# Antibody variants against a putative phage protein from Lauvirus lau218

The target, a putative phage protein from Lauvirus lau218 or one domain of it: MKTQKTTIQKGILKIIKQVKNSTNGNPRFIIQIGDNKPMITKADVMGYEINNKSGRNVEVETRVLYGKVMATDWA

The starting antibody Fv, numbered sequentially along each chain: VH: QVQLQQPGTELVKPGASVKLSCKASGYTSTNGYMHWVKQRPGQGLEWIGHIYIRNGKTNYNEKFKRMATLTVDKSSSTAYMQLSSLTSEDSAVYYCARAEDYDDSQMNYWGQGTSVTVSS VL: EIQMTQTTSSLSASLGDRVTISCRASQDTGTPQNWYQQKPDGTVKLLIYYDILLMSGVPSRFSGSGSGTDYSLTISNLEQEDIATYFCQQWYNNRATFGGGTKLEIK

The two are predicted to dock like this:
């Protein structure tokens, strides 16, 4: 079994839009880190903190889940 | 990788019923939805309904509610759609497609489709 | 119930071209759009979700755009493998609705 790969993206956080909340009501956002492709946040902690970090240089953990690249946590 | 296996063809007489299968293999869990989608020859995609695999709860397009019945057998990882009282208008390819429970609107993985032919 | 309209049912283009496929919702639902690719052999794949996000493994020459009622799928540097029918889709009021599809051919 291969371990789930975590990749780090570093750059200026841009919030593109807020999308429908997760099943548990946590906010989700489409974001872009620097010049990387946009991605969706996995719900929870990131969704609640993301507005405070908009426009700042951040480090974000990413994973591929269900064929989708997701931001999973702050690095 | 999730794979959804459907039989290639089914021949059915008018007025009869057919039960179409969709077997999931690879990485699967019961925390997902199985969608069913109709496509008549040369036509677009038409949503029939979905079923939540863990508890069997169904949600139907009203157009198909009187003829389609969705079920799931968790022990065999197989979803089923029974179509009843078939007419030639029901000749089509029928796809199953899996969505994950975090967003039931996104059909992540599709079967190859079953071609149903209703002929006398 | 909403309608999803792809006014162009068939589109012919050359290798290397940039093509844009349009999709219009009958009302602004506030819900995101997905795009699916159906190859000539019937194989269907989710291509784009949440309007603009690419499924892993989808080439970067594919892009989504739009908001409100008007949405587009753009394919840059068209390749032979892009021959397919493309469907937009929204989820609203507990049901999925697909556009009529746009068949892309290489001339």
């Amino acid at each position: 079994m291969k371990t789930q790969k975590t990749t780090i993206q570093k750059g200026i956080l841009k919030i593109i839009k807020q999308v429908k909340n997760s099943t548990n009501g946590n906010p989700r956002f489409i974001i872009q880190i620097g010049d990387n492709k946009p991605m969706i946040t996995k719900a929870d902690v990131m969704g609640y903190e993301i507005n405070n970090k908009s426009g700042r240089n951040v480090e974000v953990e990413t994973r591929v889940l269900y064929g989708k690249v997701m931001a999973t946590d702050w690095a | 990788q999730v794979q959804l296996q459907q039989p290639g063809t089914e021949l059915v007489k008018p007025g009869a019923s057919v039960k179409l299968s969709c077997k999931a293999s690879g990485y699967t869990s019961t925390n997902g939805y199985m969608h069913w989608v109709k496509q008549r020859p040369g036509q677009g995609l038409e949503w029939i309904g979905h079923i939540y695999i863990r508890n069997g709860k169904t949600n139907y397009n009203e157009k198909f509610k009187r003829m389609a019945t969705l079920t799931v057998d968790k022990s065999s990882s197989t979803a089923y759609m029974q179509l009843s009282s078939l007419t030639s208008e029901d000749s089509a390819v029928y796809y199953c497609a899996r969505a994950e429970d975090y967003d039931d609107s996104q059909m992540n993985y599709w079967g190859q489709g079953t071609s149903v032919t209703v002929s006398s | 119930e909403i309608q999803m309209t792809q006014t162009t049912s068939s589109l012919s283009a050359s290798l290397g071209d940039r093509v844009t496929i349009s999709c219009r919702a009958s009302q602004d639902t506030g819900t995101p759009q997905n795009w699916y690719q159906q190859k000539p052999d019937g194989t269907v794949k989710l291509l784009i979700y949440y309007d603009i996000l690419l499924m892993s493994g989808v080439p970067s020459r594919f892009s989504g755009s739009g908001s409100g009622t008007d949405y587009s799928l753009t394919i840059s540097n068209l390749e032979q493998e892009d021959i397919a029918t493309y469907f937009c889709q929204q989820w609203y009021n507990n049901r999925a609705t697909f556009g009529g599809g746009t068949k892309l051919e290489i001339k």

All structures and binding effects here are computed, and experiments might show otherwise.

## 1. Heavy 102 and 106, light 52

With isoleucine in place of heavy Tyr102, aspartate in place of heavy Gln106 and phenylalanine in place of light Ile52, predicted binding is enhanced over the starting design. In CDR-H3, Tyr102 lies against target Tyr66 and Met70 and hydrogen-bonds to Lys68, whereas isoleucine meets Arg28, Ala43 and Tyr66. Asp106 turns a hydrogen bond to target Lys68 into a salt bridge, and heavy Asp103 also pairs with that lysine. In CDR-L2, Phe52 keeps target Ile30 and Pro38 but loses Ile16. Charge pairing may explain the gain, though no change is isolated. This variant becomes the current lead.

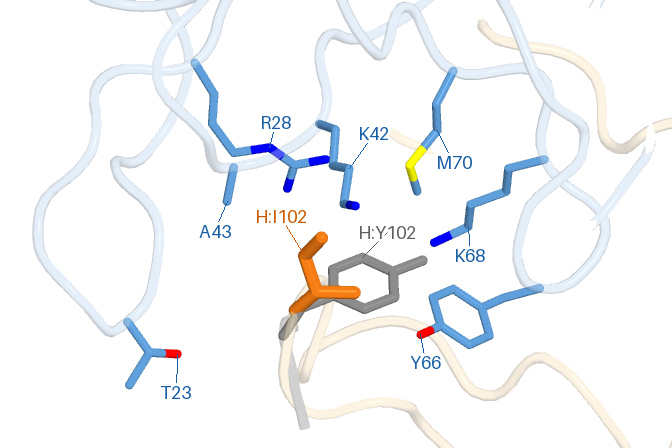
Isoleucine (orange) in place of heavy Tyr102 (gray), with target residues including Arg28, Ala43, Tyr66 and Lys68 in blue. Dashes in these pictures mark polar contacts in a single prediction; some don't hold up in repeat predictions, and the text doesn't count them.

## 2. Light 50 and 53

Built from the current lead, the variant with phenylalanine in place of light Tyr50 and alanine in place of light Leu53 is predicted to be a far weaker binder. In the lead, Tyr50 covers target Val19, Ile30 and Ile40, while Leu53 meets Ile30, Pro38 and Met39. The variant cannot be placed reliably on the target. Shortening the leucine may leave this hydrophobic patch poorly filled, but the missing tyrosine hydroxyl could also matter.

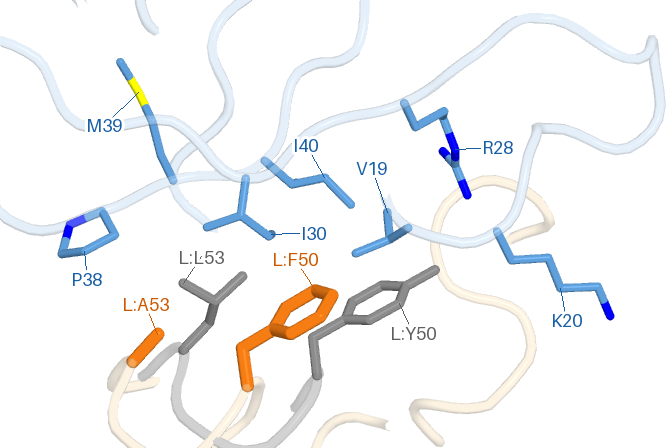
Phenylalanine in place of light Tyr50 and alanine in place of light Leu53, with target Val19, Ile30, Pro38 and Ile40.

## 3. Light 33 and 52

Arginine in place of light Gln33, with isoleucine in place of light Phe52, probably makes no real difference to predicted affinity. Gln33 in CDR-L1 has no lasting target contact, and arginine brings a like charge near target Lys17. Ile52 trades target Ile30 for Ile16 and keeps Pro38, suggesting that either hydrophobic side chain can serve. The lead is unchanged.

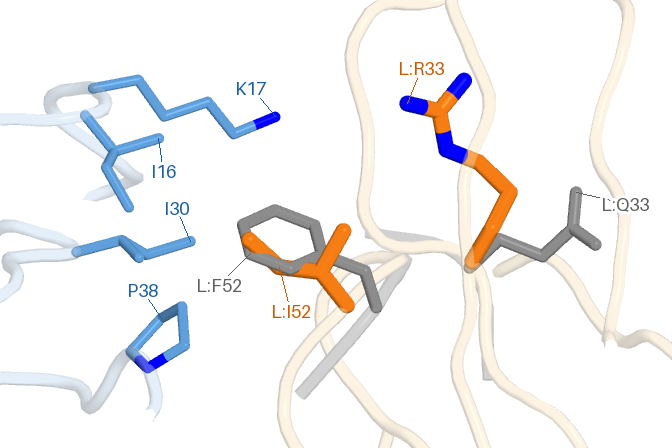
Isoleucine in place of light Phe52 and arginine in place of light Gln33, with target Ile16, Lys17, Ile30 and Pro38.

## 4. Light 50 and 56

Introducing proline in place of both light Tyr50 and light Ser56 shifts predicted binding very unfavorably. No dependable complex emerges. In the lead, Ser56 rests against target Val64 and shares a backbone hydrogen bond with Gly67. Proline lacks an amide hydrogen, restricts the backbone and cannot cover the surface that Tyr50 does, so either change could be responsible.

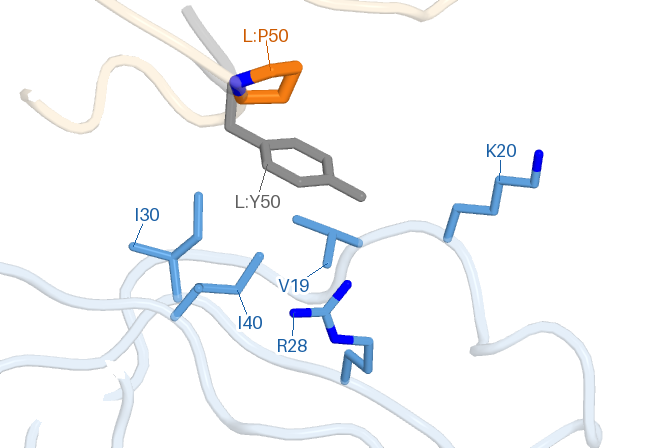
Proline in place of light Tyr50, overlaid on the earlier pose, with target Val19, Ile30 and Ile40.

## 5. Heavy 102 and 106

Against the current lead, glutamate in place of heavy Ile102 with glutamine in place of heavy Asp106 is predicted to bind better. Position 102 leaves target Arg28 and Tyr66 for a polar loop, where glutamate hydrogen-bonds to Ser22 and Asn24 and its backbone bonds to Thr23. Gln106 holds target Lys68 by a hydrogen bond instead of a salt bridge, while heavy Glu100 gains salt bridges to Arg28 and Lys68. The new polar network plausibly drives the gain. Both changes are carried forward.

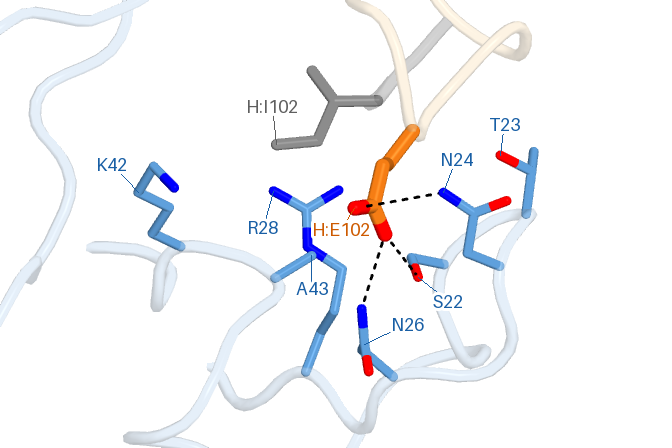
Glutamate in place of heavy Ile102, with target Ser22, Thr23, Asn24 and Arg28.

## 6. Heavy 98 and light 55

With isoleucine in place of heavy Arg98 and threonine in place of light Met55, predicted binding is essentially unaltered. Neither residue at 98 engages the target steadily. Met55 lies against target Gly67 and Lys68, and the shorter threonine reaches only Gly67. Methionine's extra reach appears dispensable, although a new contact between heavy Asn108 and target Tyr66 may compensate. Neither change is kept.

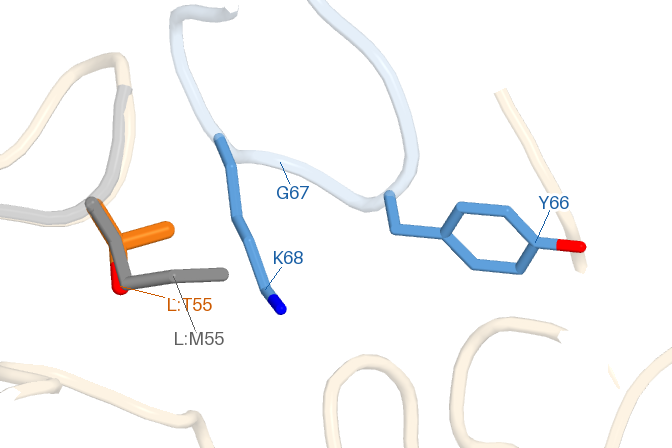
Threonine in place of light Met55, with target Tyr66, Gly67 and Lys68.

## 7. Heavy 26 and 103, light 55

The variant carrying serine in place of heavy Gly26, asparagine in place of heavy Asp103 and leucine in place of light Met55 is modelled as much weaker than the current lead. Position 26 stays clear of the target, and Leu55 retains methionine's contacts. Asn103, however, gives up salt bridges to target Arg28 and Lys68, turning to Lys20 and the Asn21 backbone. Heavy Glu100 also loses target Arg28. The missing negative charge is the likeliest cause, though it is not tested alone.

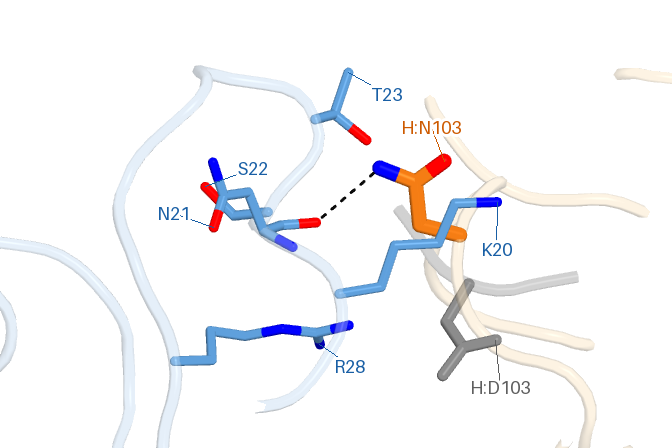
Asparagine in place of heavy Asp103, the earlier binder overlaid on the new pose, with target Lys20, Asn21 and Arg28.

## 8. Light 49 and 50

Serine in place of light Tyr49, with lysine in place of light Tyr50, probably brings a large loss in predicted affinity. Framework Tyr49 normally lies against target Ile40 and Lys68, beside the patch covered by Tyr50. Without these rings, the binding arrangement is uncertain. Serine offers little surface, and a positive lysine seems ill suited to hydrophobic residues near target Arg28.

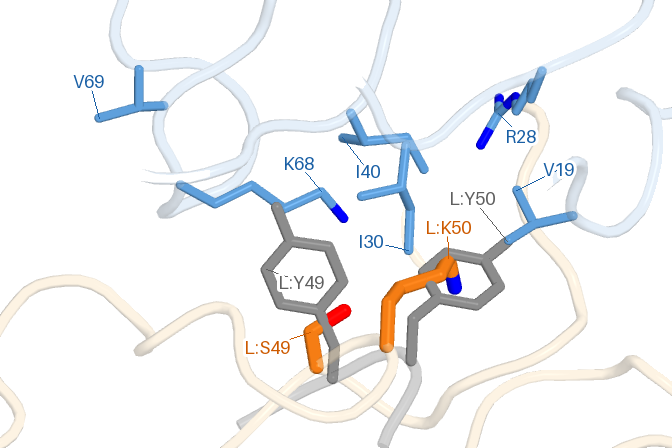
Lysine in place of light Tyr50 and serine in place of light Tyr49, with target Val19, Arg28, Ile40 and Lys68.

## 9. Heavy 27 and light 49

Phenylalanine in place of heavy Tyr27 and tryptophan in place of light Tyr49, when introduced into the current lead, shift computed binding sharply for the worse. Position 27 in CDR-H1 loses target Lys2 and Gln4. Trp49 still meets target Ile40 and Lys68, but heavy Glu100 loses its salt bridges and heavy Glu102 its hydrogen bond to target Ser22. The bulkier ring may disturb the arrangement around Lys68, although the contacts do not settle the cause.

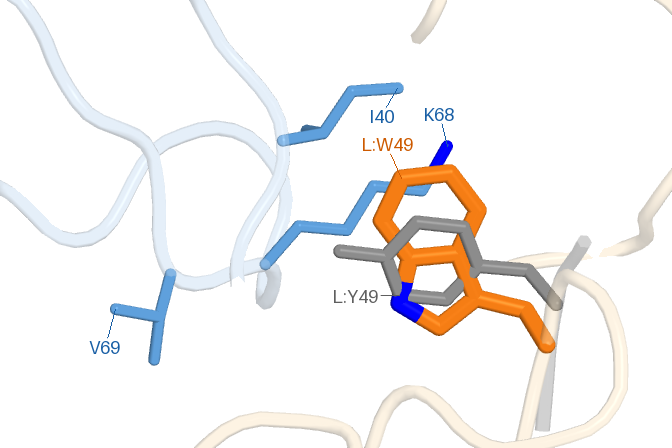
Tryptophan in place of light Tyr49, with target Ile40, Lys68 and Val69.

## 10. Heavy 100 and light 49

Relative to the current lead, glutamine in place of heavy Glu100 with threonine in place of light Tyr49 is predicted to bind far worse. Glu100 ordinarily pairs with target Arg28 and Lys68 and rests against Tyr66. The variant has no trustworthy pose. Removing both a charge partner and an aromatic neighbor of Lys68 may undermine that site, but the two effects cannot be separated.

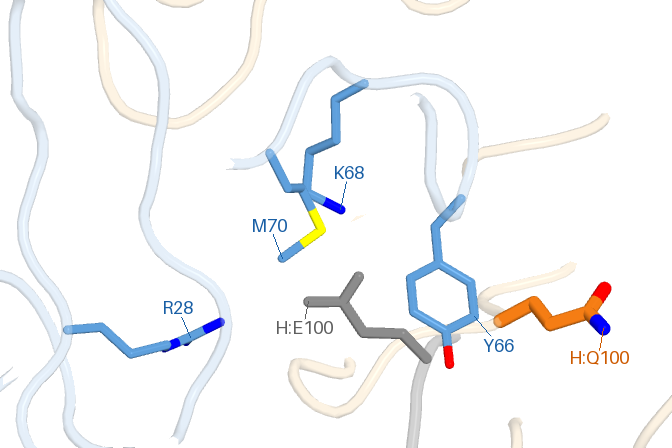
Glutamine in place of heavy Glu100, with target Arg28, Tyr66 and Lys68.

## 11. Light 50 and 53

With phenylalanine in place of light Tyr50 and tyrosine in place of light Leu53, predicted binding is greatly reduced. As in variant 2, the antibody finds no reliable placement. Perhaps the space by target Ile30 and Pro38 suits leucine better than either a smaller or a larger residue. Both variants also carry Phe50, however, so the lost hydroxyl could explain both results.

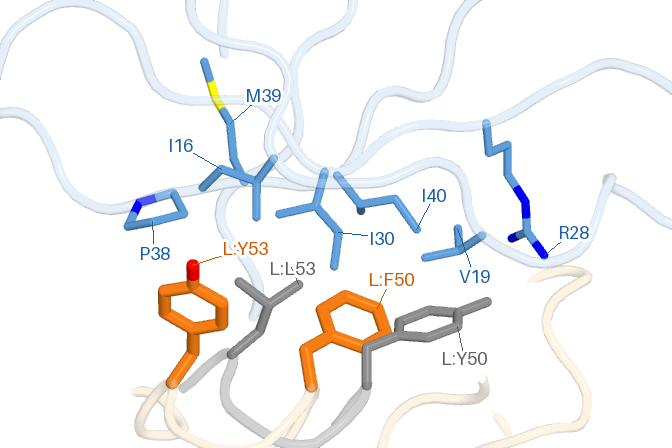
Tyrosine in place of light Leu53 and phenylalanine in place of light Tyr50, with target Val19, Ile30, Pro38 and Ile40.

## 12. Heavy 26 and 27, light 53

The variant with threonine in place of heavy Gly26 and lysine in place of both heavy Tyr27 and light Leu53 is expected to bind far more weakly than the current lead. Its position on the target is unresolved. Gly26 has no steady contact to lose, but Lys27 would put a like charge near target Lys2. Lys53 would bring charge among target Ile30, Pro38 and Met39, a plausible penalty on a nonpolar surface.

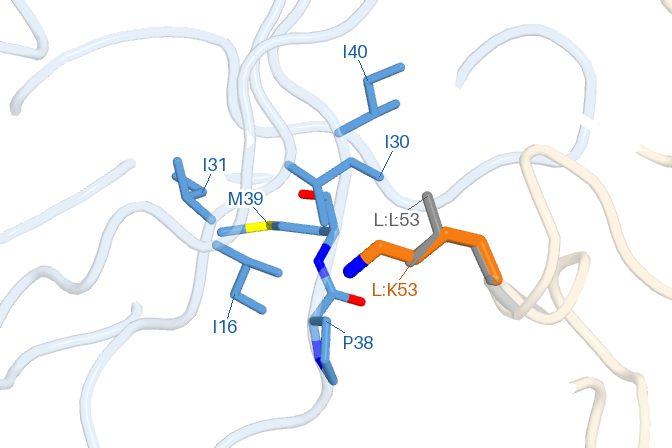
Lysine in place of light Leu53, overlaid on the earlier pose, with target Ile30, Pro38 and Met39.

## 13. Heavy 27 and light 52

Aspartate in place of heavy Tyr27, with leucine in place of light Phe52, probably leaves predicted affinity about the same. Asp27 meets target Met1 instead of Lys2 and Gln4. Leu52 keeps Pro38 and loses Ile30, while light Leu53 gains target Ile40. Neither aromatic ring appears essential, which points toward Trp49 as the problem in variant 9. The lead stays as it is.

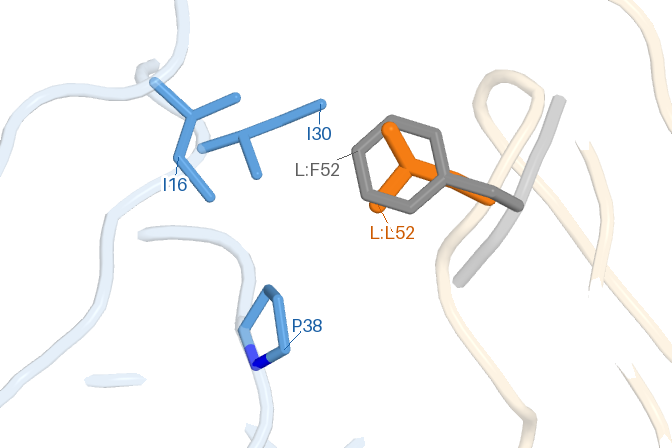
Leucine in place of light Phe52, with target Ile16, Ile30 and Pro38.

## 14. Heavy 104 and 106

Introducing glutamate in place of heavy Asp104 and aspartate in place of heavy Gln106 shifts predicted binding favorably. Asp104 only grazes target Thr23, and glutamate makes no lasting contact. Asp106 restores its salt bridge to target Lys68, although heavy Glu100 loses its own bridges and heavy Glu102 its hydrogen bond to target Ser22. This exchange does not clearly explain the gain. Since variant 5 improves with the reverse change at 106, aspartate's value may depend on its neighbors. The variant becomes the current lead.

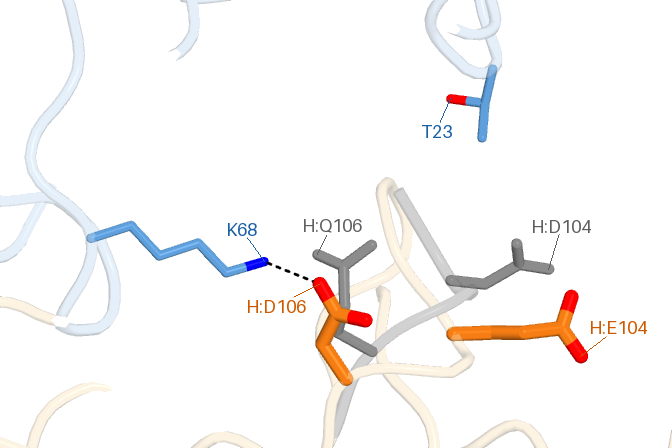
Aspartate in place of heavy Gln106 and glutamate in place of heavy Asp104, with target Thr23 and Lys68.

## 15. Heavy 26 and light 54

Against the current lead, valine in place of heavy Gly26 with tyrosine in place of light Leu54 is predicted to be equivalent. Position 26 again makes no steady contact, and its tolerance of valine suggests that other changes account for variants 7 and 12. Tyr54 lies more fully against target Lys37 than leucine does, without evident benefit. Neither change is retained.

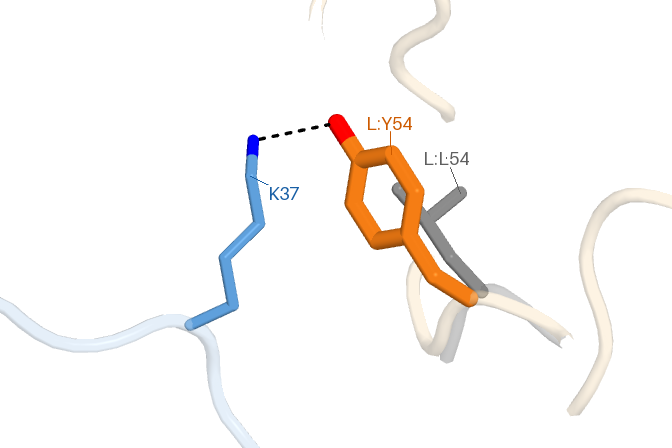
Tyrosine in place of light Leu54, with target Lys37.

## 16. Heavy 108 and light 33

With phenylalanine in place of heavy Asn108 and valine in place of light Gln33, predicted binding is enhanced. Asn108 hydrogen-bonds to the backbone of target Tyr66, whereas phenylalanine lies against that residue, and heavy Tyr109 loses its contact there. Heavy Glu100 regains its salt bridge to target Lys68. Position 33 remains out of steady contact, so aromatic packing is the more direct explanation, though an indirect role for valine is possible. Both changes enter the lead.

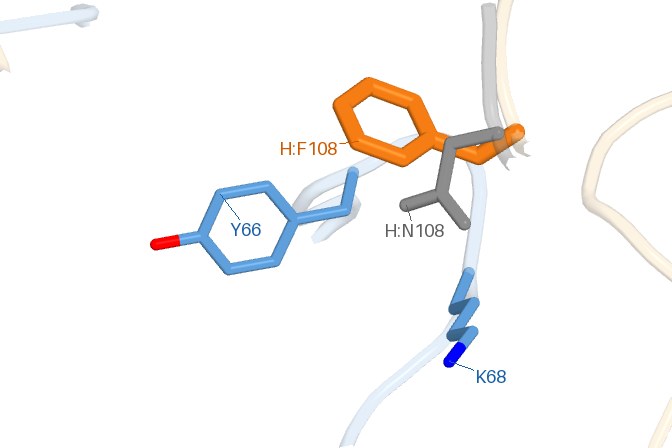
Phenylalanine in place of heavy Asn108, with target Tyr66 and Lys68.

## 17. Heavy 108 and light 50

Built from the current lead, the variant with glycine in place of heavy Phe108 and tryptophan in place of light Tyr50 is predicted to be a much weaker binder. Gly108 has no side chain to meet target Tyr66, and Trp50 keeps Val19 and Ile30 but loses Ile40. The antibody shifts on the target, breaking the links from heavy Glu100 to target Lys68 and from heavy Glu102 to target Thr23. Lost packing at 108 and added bulk at 50 could each contribute.

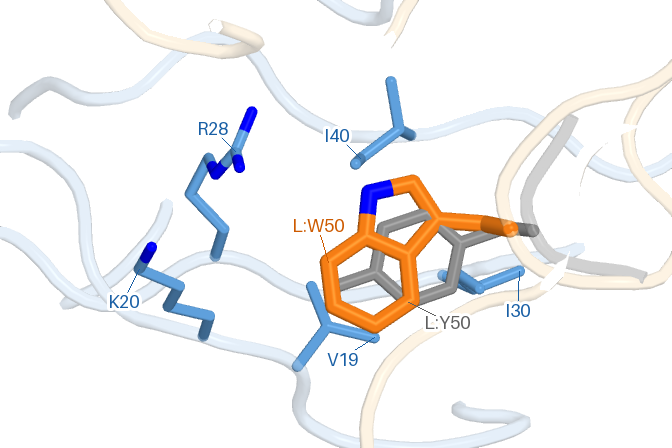
Tryptophan in place of light Tyr50, with target Val19, Ile30 and Ile40.

## The resulting design and what the target favors

Variant 16 is the best overall, with a confidently modelled interface and far better predicted binding than the start. It differs from the start by heavy Glu102, Glu104, Asp106 and Phe108 and light Val33 and Phe52.

Its sequence is: VH: QVQLQQPGTELVKPGASVKLSCKASGYTSTNGYMHWVKQRPGQGLEWIGHIYIRNGKTNYNEKFKRMATLTVDKSSSTAYMQLSSLTSEDSAVYYCARAEDEDESDMFYWGQGTSVTVSS VL: EIQMTQTTSSLSASLGDRVTISCRASQDTGTPVNWYQQKPDGTVKLLIYYDFLLMSGVPSRFSGSGSGTDYSLTISNLEQEDIATYFCQQWYNNRATFGGGTKLEIK

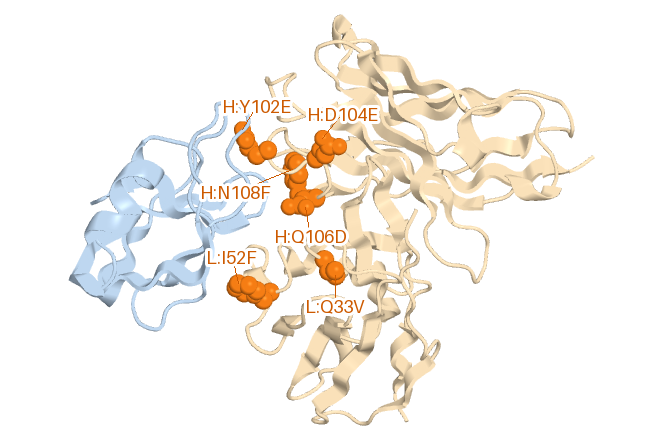
The final complex, with the target pale blue, the binder pale orange and side chains that differ from the start as orange spheres.

The predictions favor an acidic CDR-H3. Heavy Glu100, Asp103 and Asp106 surround target Lys68, with Asp103 also reaching Arg28, although glutamine can serve at 106. Heavy 102 suits a hydrogen-bonding glutamate beside target Ser22 and Thr23, and heavy 108 an aromatic ring against target Tyr66.

On the light chain, they favor Tyr49 against target Ile40 and Lys68, Tyr50 over Val19, Ile30 and Ile40, and Leu53 against Ile30 and Pro38. Light 52 accepts several hydrophobic side chains, while light Ser56 provides a backbone hydrogen bond to target Gly67.

The changes to avoid are those that neutralize heavy 100 or 103, put charge or proline on the hydrophobic patch, or replace light Tyr49, Tyr50 or Leu53. Even conservative replacements of the tyrosines accompany large predicted losses, though each is tested alongside other changes, so the evidence is firmer for the pattern than for any single residue.